The target is caffeoyl-CoA O-methyltransferase from Gammaproteobacteria.

Target sequence: MTQYLVEEAIEDYAFIHTGEEPPLLQELIDKTNENMGWPQKLSGRLVGRTLKLLSAIHQPKNALEIGMFTGYSALSIAEGMPDDGRLICCETNPRAIEFAQGFYDRSEHGHKIEVIFGRALETIEKLDIELDFTFIDADKRNYLNYYNRVKEMTRTGGLIILDNVLWSGKVVQPESDIDDILVETNRVIAQDPDMENVFLTVRDGLNVVRKIR

Starting minibinder sequence: MKKVIVDMFVKRKDGKEEELVYTVEVEEDEITKKVLTRLAQEFAEEAEDKLDKYIDKYPDQFNSVEIYFKDEDGETLAELYVYEGSPPFFQFVN

All structures and binding effects here are computed estimates, and only experiments could confirm them.

## Positions 84 and 92

Problem: What do E84G and F92S do to the starting binder?

Solution: The design is predicted to bind far worse and is set aside. Binder E84 originally forms a salt bridge with target R119 and a backbone hydrogen bond to target T92, while binder F92 only grazes the target. Glycine removes the charge and may loosen the loop, but the complex is too uncertain to confirm this.

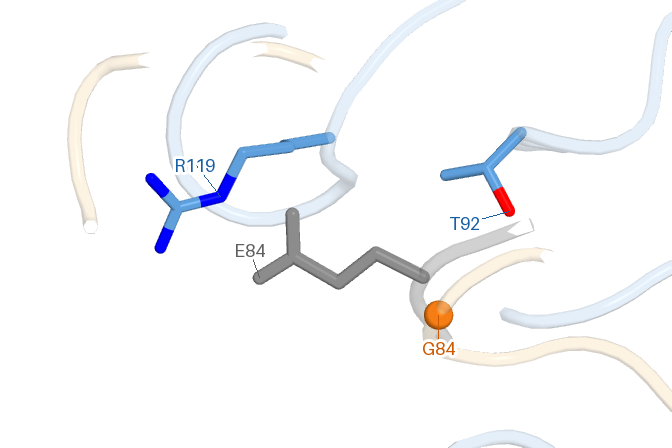
E84G near target T92 and R119, with the old side chain gray, the new one orange and target residues blue. Each close-up shows one of several predicted models, with close polar atoms joined by dashes; only those that persist from model to model count as bonds in the text.

## Positions 80 and 84

Problem: How does the starting binder fare with L80F and E84R?

Solution: A much weaker binder is expected, with no reliable placement on the target. Binder L80 only brushes target W38. Arginine at 84 would replace attraction to target R119 with repulsion, a plausible cause, though L80F may contribute. The start remains the incumbent.

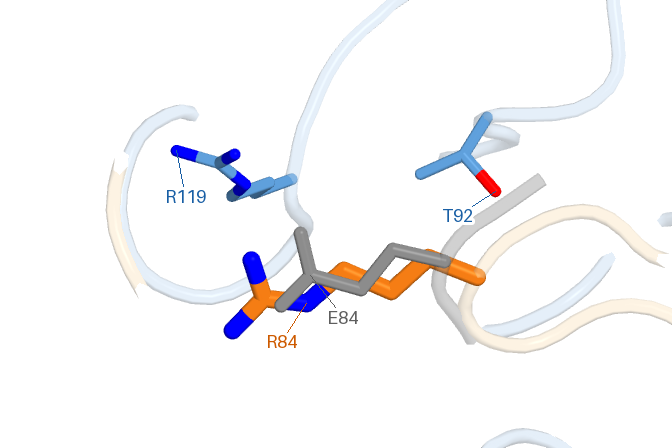
E84R with target T92 and R119.

## Positions 81 and 83

Problem: What follows from Y81S and Y83W in the binder's fourth strand?

Solution: This design is predicted to bind better and becomes the incumbent. Serine 81 still lies against target R95, but its hydrogen bond moves from that residue to N93. The broader tryptophan keeps tyrosine's contacts with target T92, N93 and P94 and also reaches F117. Binder E66 and E79 gain salt bridges to R95, perhaps because serine leaves more room. Neither substitution can be credited alone.

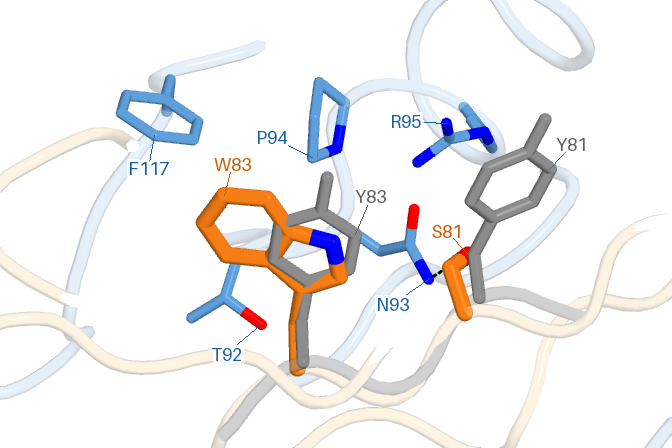
Y83W and Y81S with target T92, N93, P94, R95 and F117.

## Positions 81, 87, 90 and 91

Problem: How do S81N, P87W, F90W and Q91E affect the incumbent?

Solution: The result is expected to be a weaker binder and is dropped. The tryptophans at 87 and 90 add hydrogen bonds to the target backbone at D137 and M36, and binder E91 pairs with target R95. However, asparagine 81 loses the hydrogen bond to target N93, binder E66 loses R95, and binder W83 loses target F117. These losses around the fourth strand may outweigh the additions.

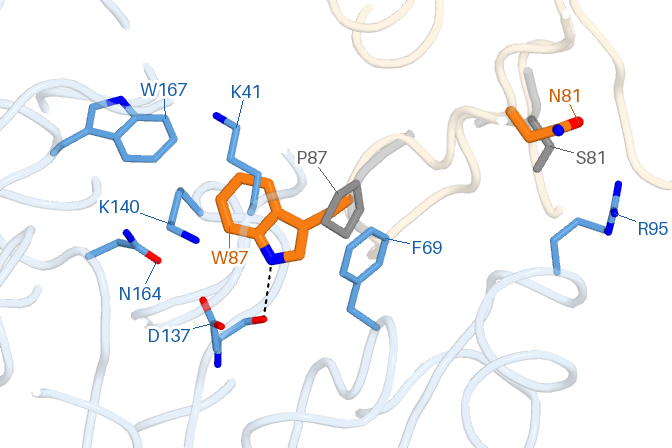
P87W and S81N with target K41, F69, R95, D137, K140, N164 and W167.

## Position 62

Problem: What does F62L do in a binder loop?

Solution: Predicted binding improves, and this becomes the incumbent. Phenylalanine rests against target T92, F117 and R119, whereas leucine keeps only T92 and F117. A smaller hydrophobic side chain may fit more comfortably here, but the contacts themselves do not explain the gain.

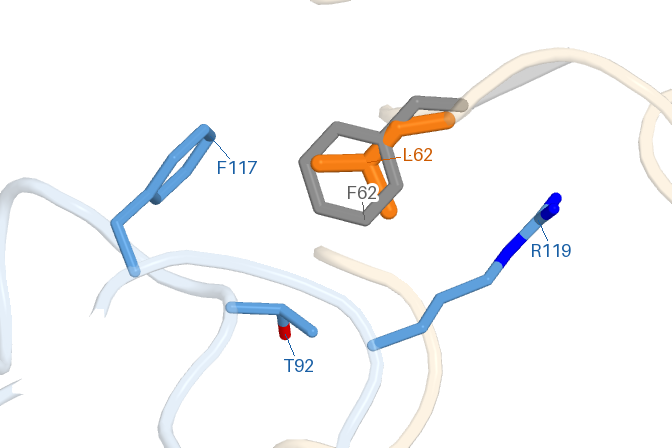
F62L with target T92, F117 and R119.

## Positions 66 and 87

Problem: What happens with E66Y and P87W together?

Solution: The design is predicted to bind about as well as the incumbent, which stays. Tyrosine 66 gives up the salt bridge to target R95 and makes only glancing contact. Tryptophan 87 meets target K41 and F69, as proline does. Both substitutions seem tolerated, unless their effects cancel.

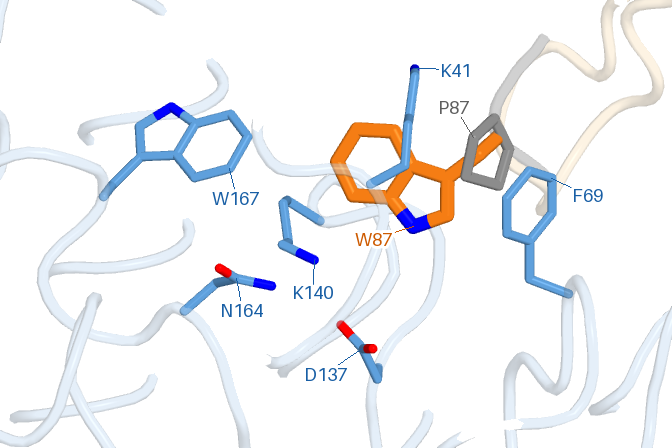
P87W with target K41, F69, D137, K140, N164 and W167.

## Position 66

Problem: How does E66F compare with the incumbent?

Solution: Expected binding is essentially unchanged, so the substitution is not kept. Phenylalanine leans on target R95 instead of forming a salt bridge, and binder E84 gains close contact with target R119. Aromatic rings can sit well against arginine, and the charge at 66 appears dispensable.

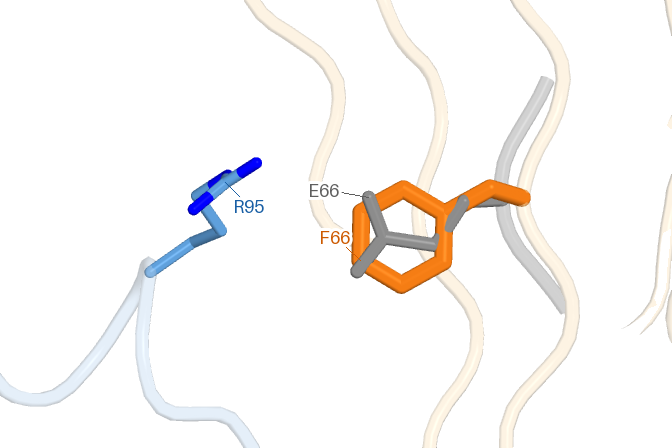
E66F with target R95.

## Position 87

Problem: What is the effect of P87G?

Solution: The design is expected to be a comparable binder, and the incumbent stands. Proline nestles against target K41 and F69, which glycine only skims. With tryptophan also apparently tolerated, this loop position seems to ask for no particular size.

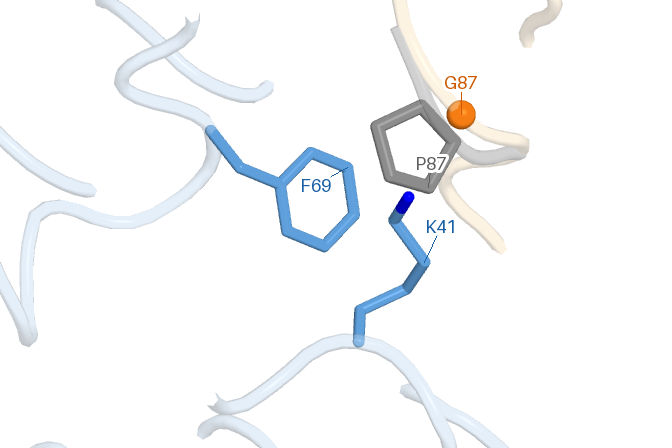
P87G with target K41 and F69.

## Position 80

Problem: What comes of L80V in the fourth strand?

Solution: Predicted binding stays about level, and leucine is retained. In the incumbent it touches target W38, while the shorter valine has no lasting target contact. This hydrophobic contact probably contributes little.

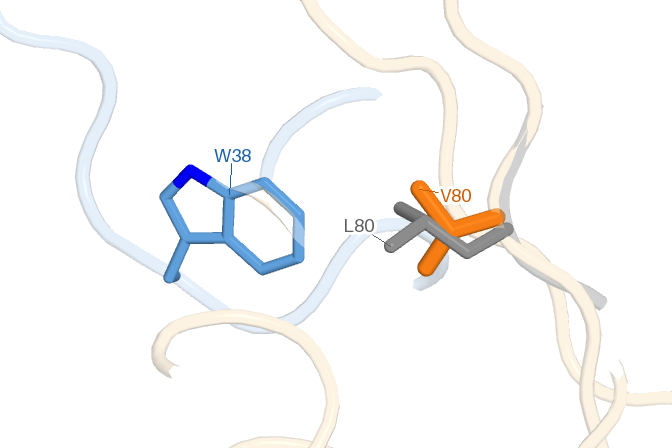
L80V with target W38.

## Positions 66 and 84

Problem: What happens when E66D and E84D shorten these acidic side chains?

Solution: The design is predicted to bind worse and is discarded. Aspartate 66 no longer pairs with target R95. Aspartate 84 keeps the backbone hydrogen bond to target T92, but loses the R119 salt bridge and sits near the like charge of target D139. Since position 66 can give up its salt bridge without apparent cost, E84D is the likelier cause, suggesting that reach matters as well as charge.

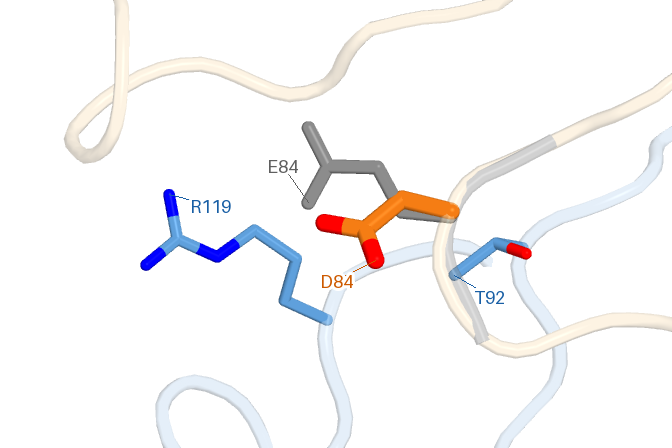
E84D with target T92 and R119.

## Positions 79, 87, 89 and 92

Problem: How does the incumbent respond to E79Q, P87R, F89K and F92L?

Solution: A far weaker binder is expected, and no dependable complex emerges, so none is kept. In the incumbent, F89 fits among target F69, T70, R95, A96 and F99. Lysine would bring charge into that largely nonpolar site, glutamine 79 cannot keep the salt bridge to R95, and arginine 87 could repel target K41. Any of these might contribute.

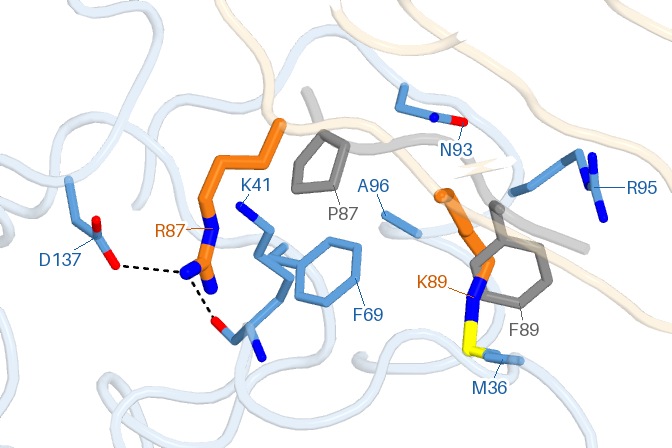
F89K and P87R with target M36, K41, F69, N93, R95, A96 and D137.

## Positions 37, 52, 53 and 67

Problem: What do T37S, D52E and K53E in the first helix do alongside I67V in the third strand?

Solution: The design is expected to be a stronger binder and takes over as incumbent. Serine 37 stays against target G37 but loses W38, and the longer glutamate 52 reaches target R141 to form a salt bridge. Binder Q91 also settles against target N35. Positions 53 and 67 have no persistent target contact before or after. The gain cannot be assigned to any one substitution.

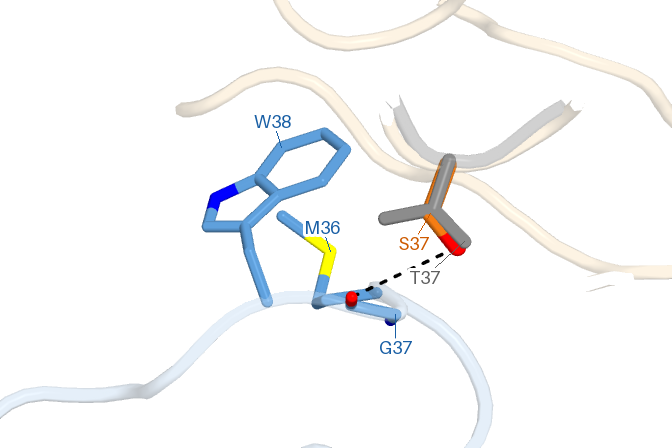
T37S with target M36, G37 and W38.

## Positions 59, 61, 85 and 89

Problem: What results from P59D, Q61W, G85R and F89Q?

Solution: Binding is predicted to be much worse, with no trustworthy arrangement of the chains, and the incumbent stays. Binder P59 and Q61 make backbone hydrogen bonds to target R119, and G85 lies near target A138 and D139. Replacing them could reshape their loops. Polar glutamine at 89 also removes the ring that sits against target F69 and F99, a likely but unisolated cost.

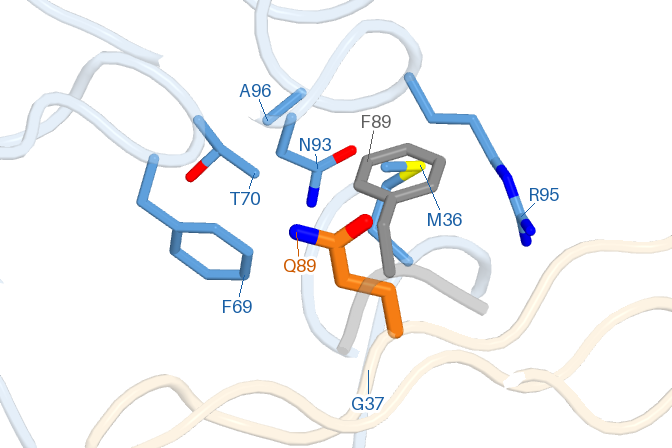
F89Q with target M36, G37, F69, T70, N93, R95 and A96.

## Position 1

Problem: What does M1G do at the binder's amino terminus?

Solution: The design is predicted to bind much as the incumbent does and is not adopted. Neither residue makes sustained contact with the target. Binder Q91 loses its contact with target N35, apparently at little cost.

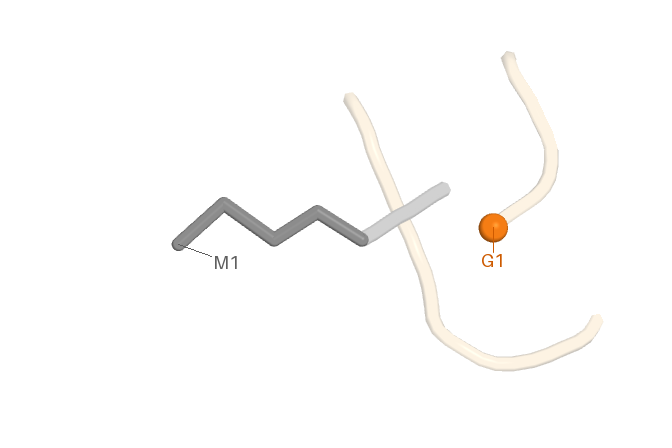
M1G, with no target residue close enough to be drawn.

## Position 90

Problem: How does F90L fare in the fifth strand?

Solution: A similar binder is expected, so phenylalanine stays. Its ring lies against target M36 and W38, whereas leucine meets target N35, which binder Q91 no longer touches. This position seems able to accept another hydrophobic side chain.

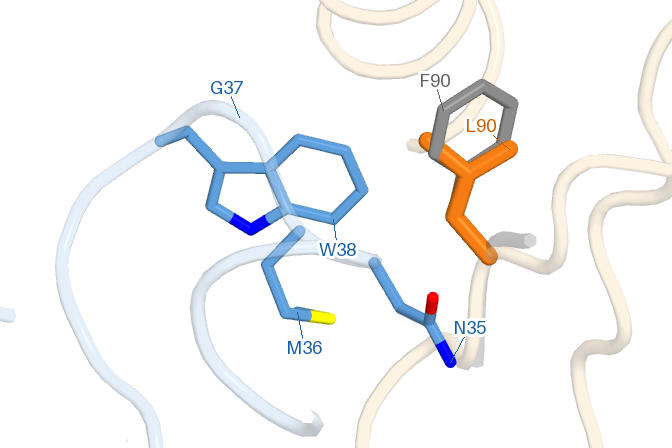
F90L with target N35, M36, G37 and W38.

## Position 52

Problem: What is the effect of E52S?

Solution: Predicted binding hardly moves, and the incumbent remains. Serine loses the salt bridge to target R141 and gains no other contact. That bridge is therefore unlikely to explain the earlier improvement by itself.

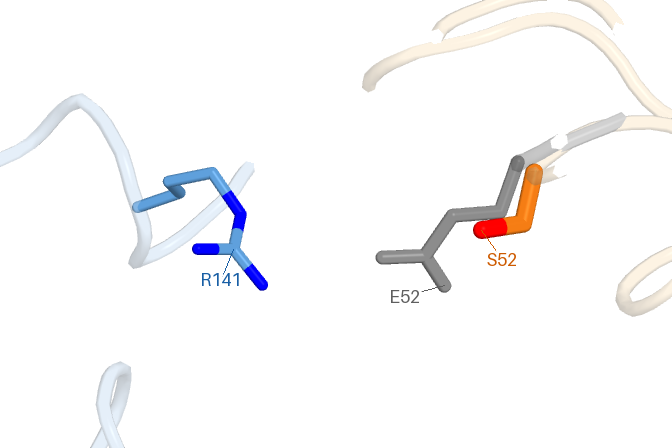
E52S with target R141.

## What the predictions favor

The best design carries T37S, D52E, K53E, F62L, I67V, Y81S and Y83W. It is predicted to bind far better than the start, and its interface is modelled with confidence.

Final sequence: MKKVIVDMFVKRKDGKEEELVYTVEVEEDEITKKVLSRLAQEFAEEAEDKLEEYIDKYPDQLNSVEVYFKDEDGETLAELSVWEGSPPFFQFVN

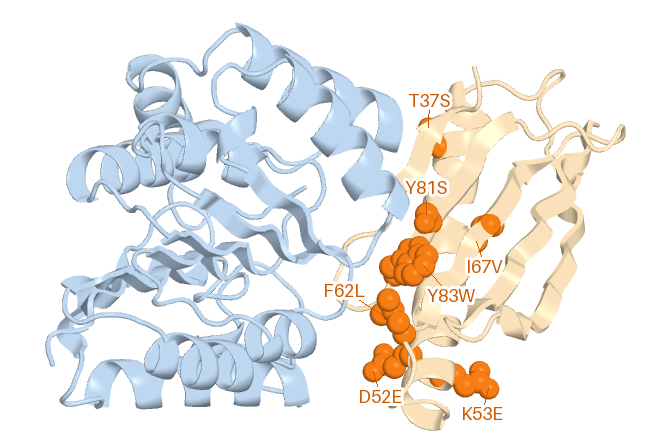
The final complex, with the target pale blue, the binder pale orange and side chains that differ from the start as orange spheres.

The predictions favor hydrophobic cover for the target patch around T92 and F117, with leucine rather than phenylalanine at binder 62, and tryptophan at 83 paired with a small serine at 81 that hydrogen-bonds to target N93. They also favor glutamate at binder 84, long enough to reach target R119, and phenylalanine at 89 against target F69 and F99. Support for these last two comes only from combined substitutions.

The modelled interface also keeps binder E79 paired with target R95, the backbone at 59 and 61 bonded to R119, and binder A40 and Q41 against target W38, though none is tested alone. Binder positions 52, 66, 80, 87 and 90 each tolerate some change. The predictions argue against shortening, removing or reversing the acidic side chain at 84, putting polar or charged residues at 89, and gaining new hydrogen bonds at the expense of the fit around 81 and 83.